User: How can a nanobody grip a site that mixes oily side chains with acidic ones, which are costly to bury without a polar partner? The target is a phage protein from bacteria.

Target: MDKDFVLQMANTIKDQLVGMTSLNVIRSWGIGNFVATEYKSMAALKFPVNGRLFRGNVIIAYNALDYYEVYLQNYAGTECIGEEVYFDELGCVIDEAVERGKDEAEYRRFLLKECFS

Starting nanobody: QVQLVESGGGLVQPGGSLRLSCAASGFPFLLYIMNWVRQPPGKGLEWVSAITLLGRTTYYADSVEGRFTIIRDNDKKMVYLQMTSLKTEDTAVYYCARVPPGARPKALRKAKPEGQGTQVTVSS

Predicted starting complex, target first:
């Protein structure tokens, strides 16, 4: 795949993610540096996270049908957490898997415990 | 400056063919879904067709599927609409339009013109 396309596409994904997700939410993921890469022959953005529910790499890949695919990768393997993701859903999909979870009350208890520990 | 310049319109008889062109400049063309939209006389904008960044997937409105073909040339930064079996209902001003990657289908279908358009008139 053309490296120039991969770099430009990764930068587009980054701008969409950062533009649609609040800074406080992004910070809660313990996010590291963004890297442009290829994943499964797709242009992708990859970055490390250290969240409440997941520690490892997030991979956001752009597929031929104009969807984003989102993967979580660590030492144990790689899991797809979304195959038909729109750019305005990227933050929500990642936050649910990495930090917030599906149980809002459990997350609130976690935050209170961190505040008083 | 973003520029989208449409051309190739004209007067044709029903059943005829035309090829529309759209020349793009002032933005990273490769990173956008390109679309054709049209405005029939006295009506609002109507989505016609879309093509993904590398040209691997194309989409068409039901009313034009099988008759129109969208093509892109990323080296020349051009989008084309090959129209065949034209009907009087295809009479409209045709525009090309761009949409960021990963947009919802609703946003794709509501892509807004940025150029002057090109008139296609299908009349006996």
């Amino acid at each position: 795949m053309d490296k120039d396309f991969v770099l430009q596409m990764a930068n587009t994904i980054k701008d969409q993610l950062v533009g649609m997700t609040s800074l406080n939410v992004i910070r809660s993921w313990g996010i590291g540096n963004f890297v442009a890469t290829e994943y499964k022959s797709m242009a992708a953005l990859k970055f490390p996270v250290n969240g409440r529910l997941f520690r490892g790499n997030v991979i956001i890949a752009y597929n031929a049908l104009d969807y984003y695919e989102v993967y979580l990768q660590n030492y144990a393997g790689t899991e797809c957490i979304g195959e038909e993701v729109y750019f305005d859903e990227l933050g929500c999909v990642i936050d649910e898997a990495v930090e917030r979870g599906k149980d809002e009350a459990e997350y609130r208890r976690f935050l209170l415990k961190e505040c008083f520990s | 400056q973003v520029q989208l310049v449409e051309s190739g319109g004209g007067l044709v008889q029903p059943g005829g063919s035309l090829r529309l062109s759209c020349a793009a400049s002032g933005f990273p063309f490769l990173l956008y879904i390109m679309n054709w939209v049209r405005q029939p006389p006295g009506k609002g904008l109507e989505w016609v067709s879309a093509i993904t960044l590398l040209g691997r997937t194309t989409y068409y409105a039901d009313s034009v599927e099988g008759r129109f073909t969208i093509i892109r040339d990323n080296d020349k930064k051009m989008v084309y609409l090959q129209m065949t079996s034209l009907k009087t209902e295809d009479t409209a001003v045709y525009y090309c339009a761009r949409v960021p990657p990963g947009a919802r289908p609703k946003a794709l279908r509501k892509a807004k013109p940025e150029g002057q358009g090109t008139q296609v008139t299908v009349s006996s």

Advisor: It has to cover nonpolar surface, such as the target's Phe5 and Phe87, while offering hydrogen bonds or opposite charges to the polar groups it shields from water. All structures and outcomes here are computed, with no experimental test. Numbering is sequential along each chain, without an antibody scheme.

User: What does changing the binder's leucine 108 to phenylalanine do?

Advisor: Predicted binding is improved, and this becomes the working design. Leu108 has no lasting partner, and the ring only grazes target Asp66, so contacts explain little of the gain.

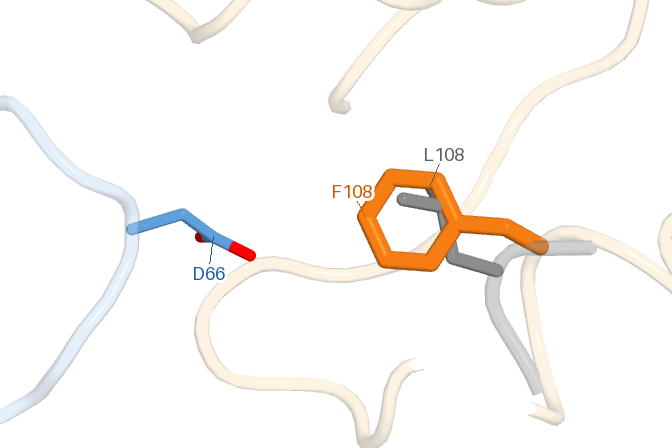
Leucine 108 to phenylalanine near target Asp66, with the old side chain gray, the new one orange and the target blue. These views use one predicted model apiece and draw its polar contacts as dashes; a bond that most other predictions lack is treated as absent in the text.

User: What about leucine 30 to threonine, leucine 54 to glutamate and phenylalanine 108 back to leucine?

Advisor: This variant is expected to be a weaker binder. Leu30 and Leu54 both rest against Phe5 on a target helix, which their polar replacements hardly reach. Lost nonpolar contact may add to the cost of giving up Phe108.

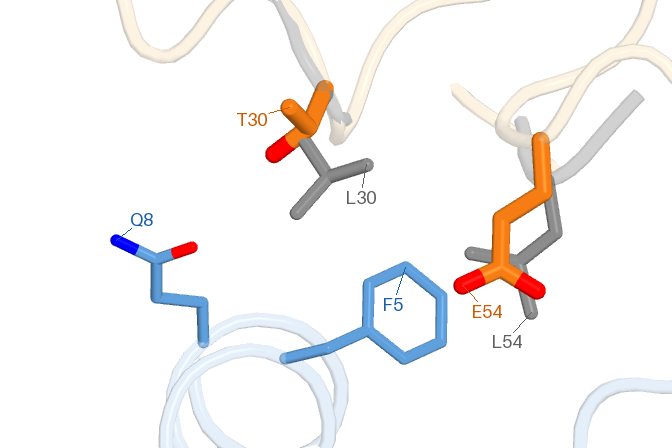
Leucine 30 to threonine and leucine 54 to glutamate, with target Phe5 and Gln8.

User: And arginine 56 to phenylalanine with proline 101 to serine?

Advisor: Predicted binding is greatly reduced. Phe56 still meets target Ala64. Ser101 keeps the backbone hydrogen bond to target Gln16 but loses proline's packing against Met9, Thr12 and Tyr62, probably leaving that patch underfilled.

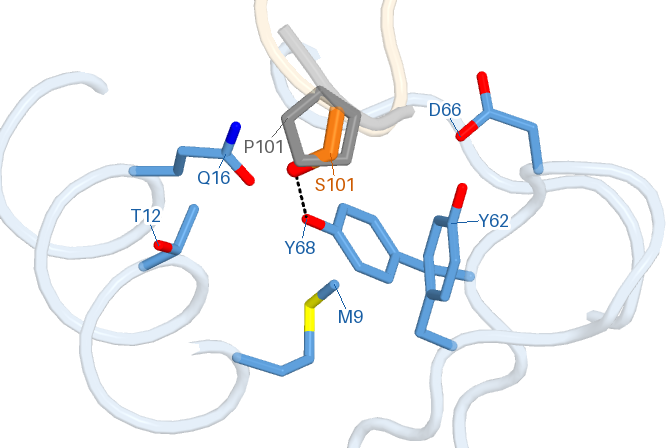
Proline 101 to serine among target Met9, Thr12, Gln16 and Tyr62.

User: How does arginine 56 to tyrosine fare with proline 100 to tryptophan?

Advisor: By the model, it is less likely to bind. Trp100 makes fuller contact with target Gln16 and Phe87, while Tyr56 loosens contact with Ala64. Either replacement could be responsible.

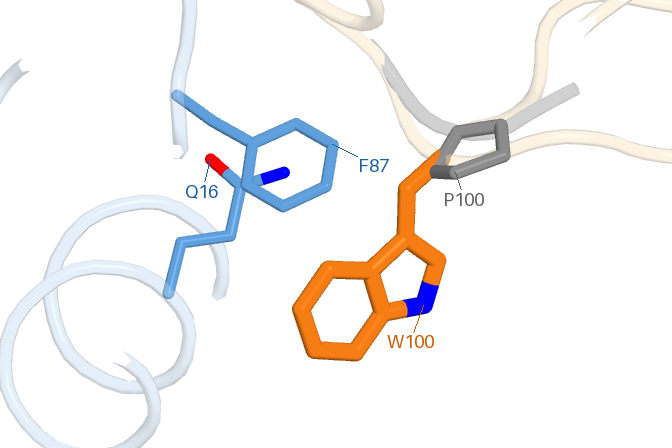
Proline 100 to tryptophan beside target Gln16 and Phe87.

User: Leucine 30 to valine, tyrosine 59 to leucine and phenylalanine 108 to valine?

Advisor: Predicted binding is essentially unchanged, so the working design stays. Val30 still covers target Phe5. Losing Tyr59's hydrogen bond to the target's Leu65 backbone and Phe108's light contact shows no clear net cost.

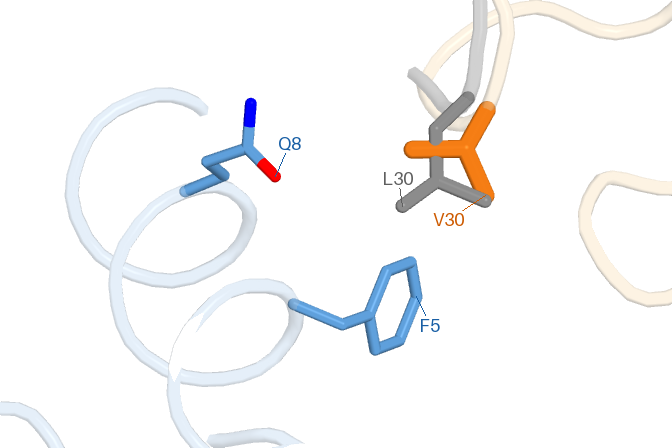
Leucine 30 to valine near target Phe5 and Gln8.

User: What of leucine 53 to tyrosine, arginine 104 to histidine and phenylalanine 108 to asparagine?

Advisor: A far weaker binder is expected, and the model cannot place it reliably. Leu53 normally lies against target Phe5 and Tyr62, and Arg104 forms salt bridges with target Asp88 and Glu89. A shorter, mostly neutral histidine is unlikely to sustain those bridges.

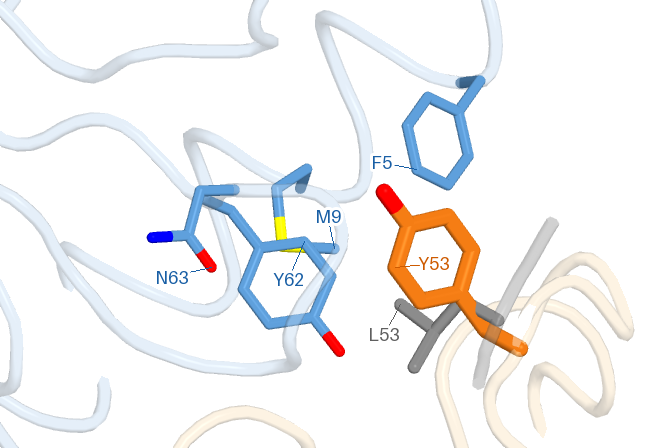
Leucine 53 to tyrosine with target Phe5, Met9 and Tyr62.

User: Leucine 30 to tyrosine with proline 105 to isoleucine?

Advisor: Predicted binding is reduced. Tyr30 keeps target Phe5, adds Gln8 and hydrogen-bonds to Asp4. However, Ile105 loses target Tyr86, and Arg104 stops packing against target Asp88, which may outweigh the gains.

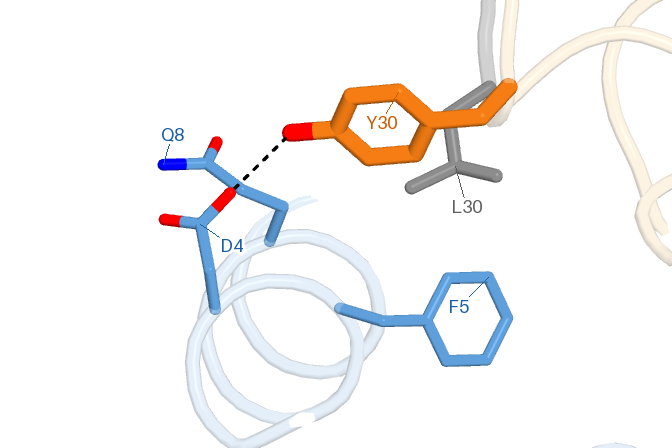
Leucine 30 to tyrosine beside target Asp4, Phe5 and Gln8.

User: What happens with leucine 31 to tyrosine and glycine 102 to leucine?

Advisor: The model finds binding much less likely and gives no dependable arrangement. In the working design, Leu31 contacts target Gln8, and Gly102's backbone hydrogen-bonds to target Asp66 and Phe87. So close an approach may leave no room for a side chain at 102.

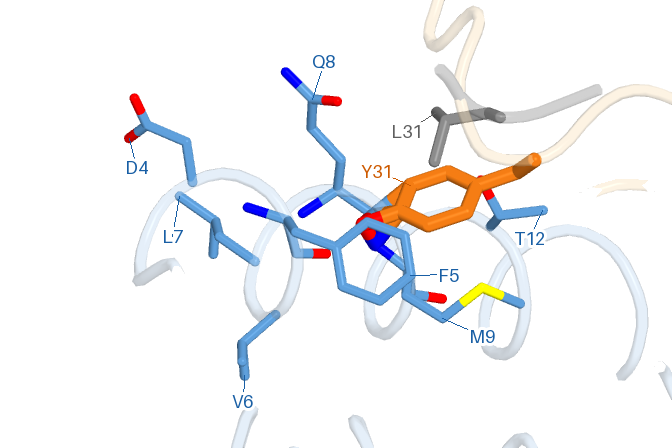
Leucine 31 to tyrosine near target Phe5, Gln8, Met9 and Thr12.

User: And proline 105 to valine alone?

Advisor: Predicted binding is sharply reduced. Proline sits against target Tyr86, which valine merely brushes, and Arg104 again loses its packing against target Asp88. Proline's ring restricts the backbone, so it may also position its neighbor.

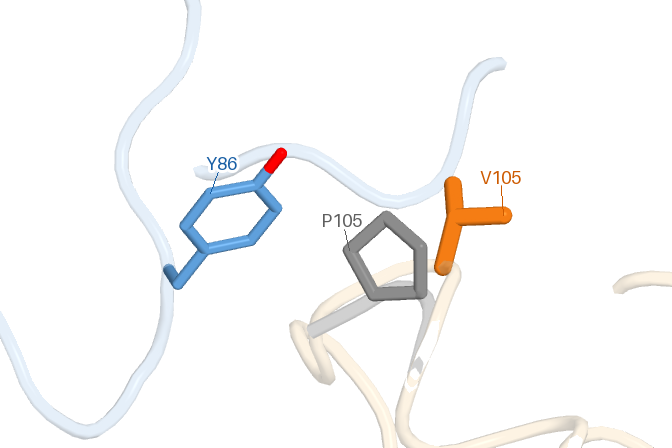
Proline 105 to valine beside target Tyr86.

User: Glycine 102 to isoleucine with proline 105 to phenylalanine?

Advisor: This is expected to be a much weaker binder. Its placement is too uncertain to read contacts from, but added bulk plausibly disturbs both Gly102's backbone bonds and the fit against target Tyr86.

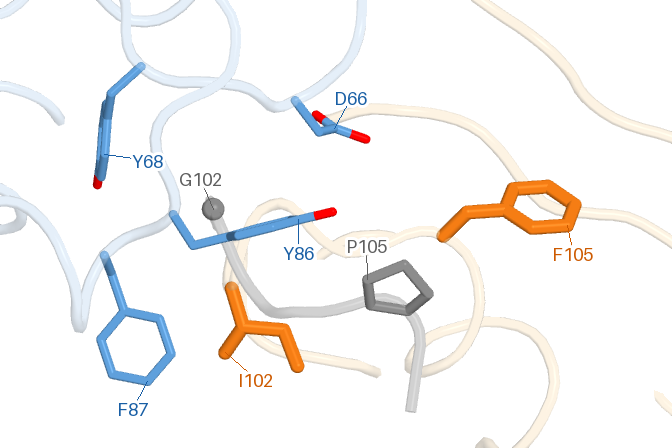
Glycine 102 to isoleucine and proline 105 to phenylalanine, with target Asp66, Tyr68, Tyr86 and Phe87.

User: How about threonine 52 to isoleucine and arginine 104 to tyrosine?

Advisor: Binding is far less likely, by the model. Tyr104 retains target Tyr86 but, being uncharged, loses the salt bridges to Asp88 and Glu89, a likely cause. Ile52 only skims the target, as threonine does, while binder Arg56 and Tyr59 lose their contacts.

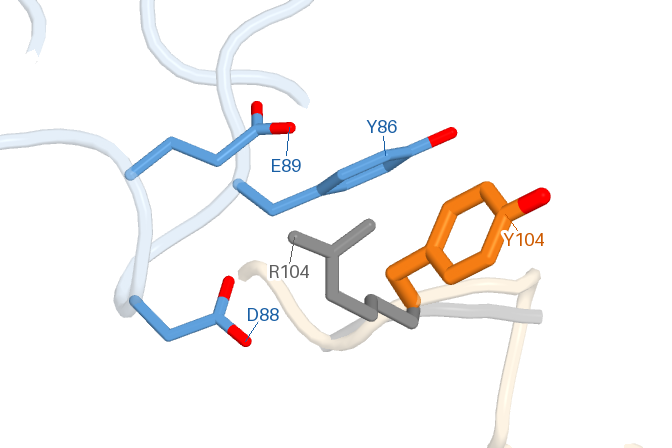
Arginine 104 to tyrosine with target Tyr86, Asp88 and Glu89.

User: What comes of leucine 30 to isoleucine, leucine 54 to glycine and alanine 103 to valine?

Advisor: The variant is expected to be a weaker binder. Ile30 keeps target Phe5 and Val103 keeps target Phe87, but Gly54 has no side chain to lay against Phe5. Binder Thr57 and Tyr59 also lose their hydrogen bonds to the target backbone, and Arg104 its packing against target Asp88, so the cost may be spread over several positions.

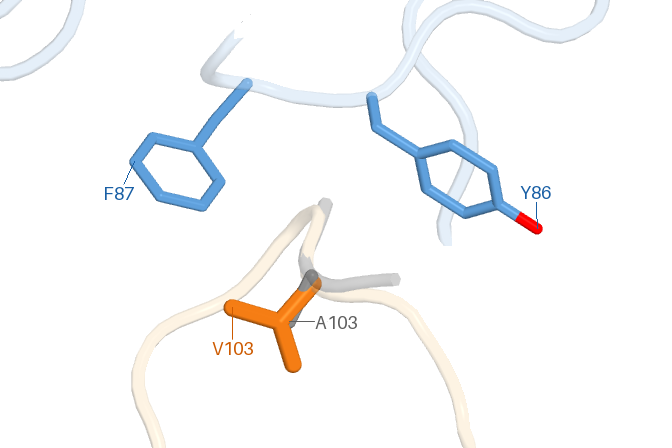
Alanine 103 to valine beside target Tyr86 and Phe87.

User: Isoleucine 33 to threonine, threonine 52 to glycine and leucine 54 to serine?

Advisor: Predicted binding is greatly improved, making this the working design. Target Asp66 loses Ile33's nonpolar contact and gains hydrogen bonds from the binder's Leu53 backbone and Thr57. Smaller residues may let this acid reach better partners. That apparently outweighs lost packing between positions 53 and 54 and target Phe5, and lost bonds to the target's Ala64 and Leu65 backbone. No single replacement can be credited.

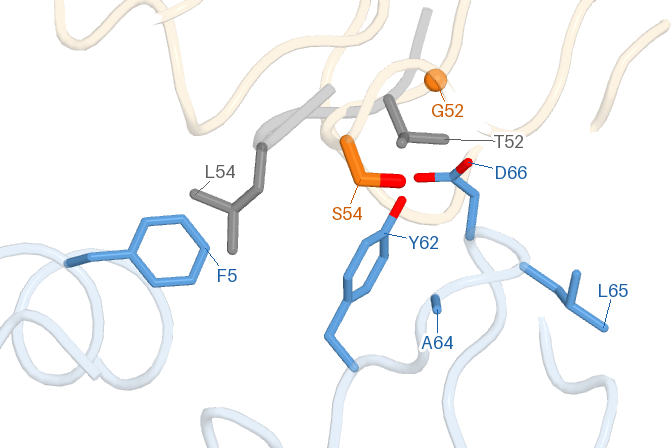
Threonine 52 to glycine and leucine 54 to serine, with target Phe5, Tyr62, Ala64, Leu65 and Asp66.

User: From there, what about leucine 31 to isoleucine with glycine 52 to isoleucine?

Advisor: A much weaker binder is expected. Ile31 stays on the target helix, keeping Phe5 and Met9 and trading Gln8 for Thr12. Ile52 presses against target Leu65 and Asp66, and the hydrogen bonds from binder Leu53 and Thr57 to Asp66 disappear. Although Gly102's backbone gains a bond to that acid, the bulk at 52 probably keeps it from its other partners.

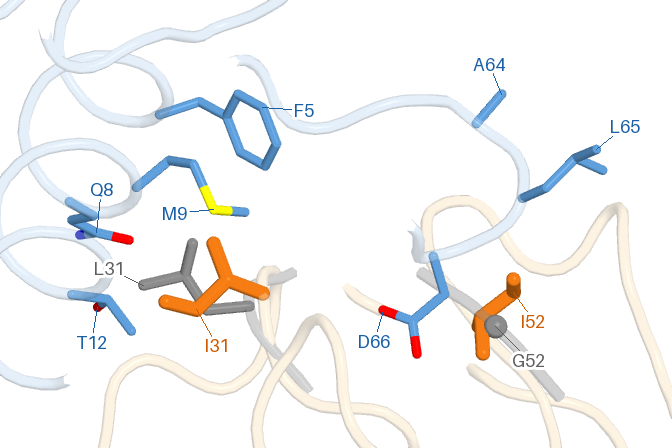
Leucine 31 to isoleucine and glycine 52 to isoleucine, with target Phe5, Met9, Thr12, Leu65 and Asp66.

User: And arginine 56 to tyrosine with glycine 102 to histidine?

Advisor: By the model, binding is far less likely, and no trustworthy complex emerges. In the working design, Arg56 lies against target Ala64, and Gly102 bonds backbone to backbone with target Phe87. Histidine fares as leucine and isoleucine do at 102, which suggests crowding, though each comes with another replacement.

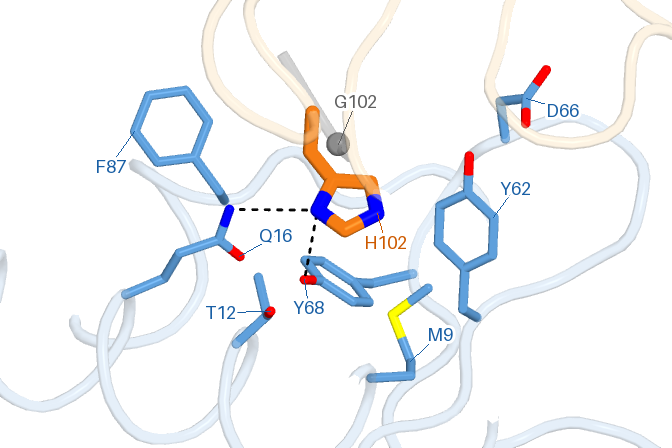
Glycine 102 to histidine among target Gln16, Tyr62, Asp66, Tyr68 and Phe87.

User: What does leucine 30 to isoleucine do on its own?

Advisor: Predicted binding is greatly reduced. Both side chains sit against target Phe5, so the contacts do not explain the drop. Branching near the backbone is not a sufficient reason either, since valine shares it and is tolerated in an earlier combination.

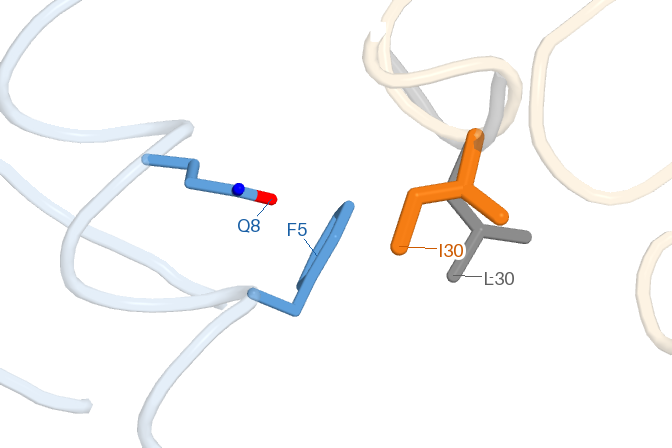
Leucine 30 to isoleucine near target Phe5 and Gln8.

User: Threonine 33 to valine with alanine 103 to phenylalanine?

Advisor: This variant is expected to be a stronger binder and becomes the working design. Neither residue at 33 holds a lasting contact with the target. Phe103 meets target Phe87, as alanine does, and its ring may bury more nonpolar surface there, though the two replacements cannot be separated. Arg104 loses its packing against target Glu89 but keeps both salt bridges.

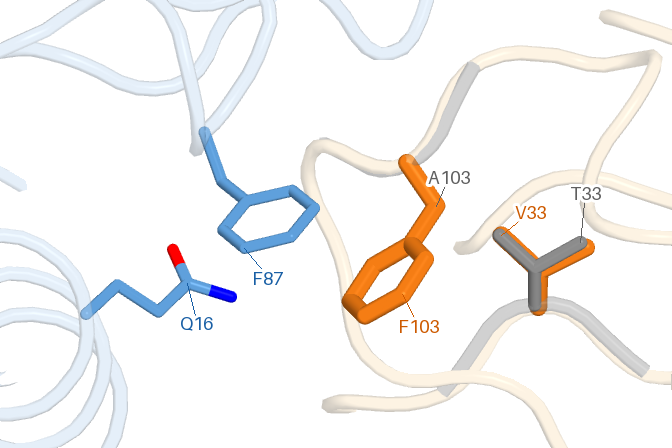
Alanine 103 to phenylalanine and threonine 33 to valine, with target Gln16 and Phe87.

User: How about arginine 56 to valine, proline 101 to phenylalanine and arginine 104 to isoleucine?

Advisor: Predicted binding is reduced. Phe101 keeps proline's contacts and adds target Ile13 and Tyr68, while Val56 has only a light hold on target Ala64. Ile104 retains target Tyr86 but cannot form salt bridges with Asp88 and Glu89, a loss that probably outweighs the extra packing.

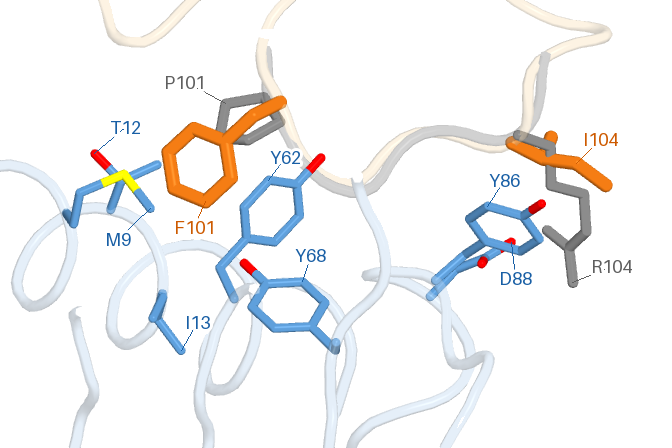
Proline 101 to phenylalanine and arginine 104 to isoleucine, with target Ile13, Tyr62, Tyr68, Tyr86 and Asp88.

User: Which design ranks highest overall?

Advisor: The one carrying isoleucine 33 to valine, threonine 52 to glycine, leucine 54 to serine, alanine 103 to phenylalanine and leucine 108 to phenylalanine. It is expected to be a far stronger binder than the starting nanobody, and its interface is modelled with confidence.

Final nanobody: QVQLVESGGGLVQPGGSLRLSCAASGFPFLLYVMNWVRQPPGKGLEWVSAIGLSGRTTYYADSVEGRFTIIRDNDKKMVYLQMTSLKTEDTAVYYCARVPPGFRPKAFRKAKPEGQGTQVTVSS

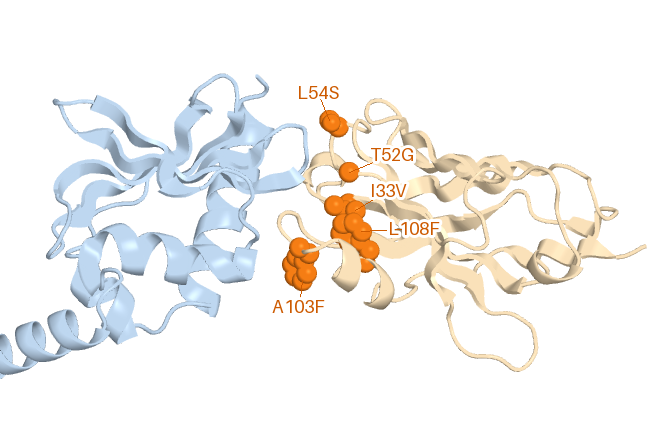
The whole final complex, with the target pale blue, the binder pale orange and the side chains that differ from the start as orange spheres.

User: So what does this target want from a binder?

Advisor: The predictions favor an interface built around binder positions 101 to 105. Pro101 gives nonpolar cover to target Met9, Thr12 and Tyr62. Gly102 brings its backbone up to target Phe87, and Phe103 lays a ring against that residue. Arg104 supplies a positive charge for target Asp88 and Glu89, while Pro105 rests on target Tyr86.

Elsewhere, they favor leucines at 30 and 31 against target Phe5, and at 53 against target Tyr62. Small residues at 52 and 54 appear to help target Asp66 reach hydrogen bonds from the binder's Leu53 backbone and Thr57. Phe108 is preferred to leucine despite making little contact.

The predictions argue against bulk at 52 or 102, removing the charge at 104 and replacing the prolines at 101 and 105. Even a conservative replacement, such as isoleucine at 30, can be costly in the model.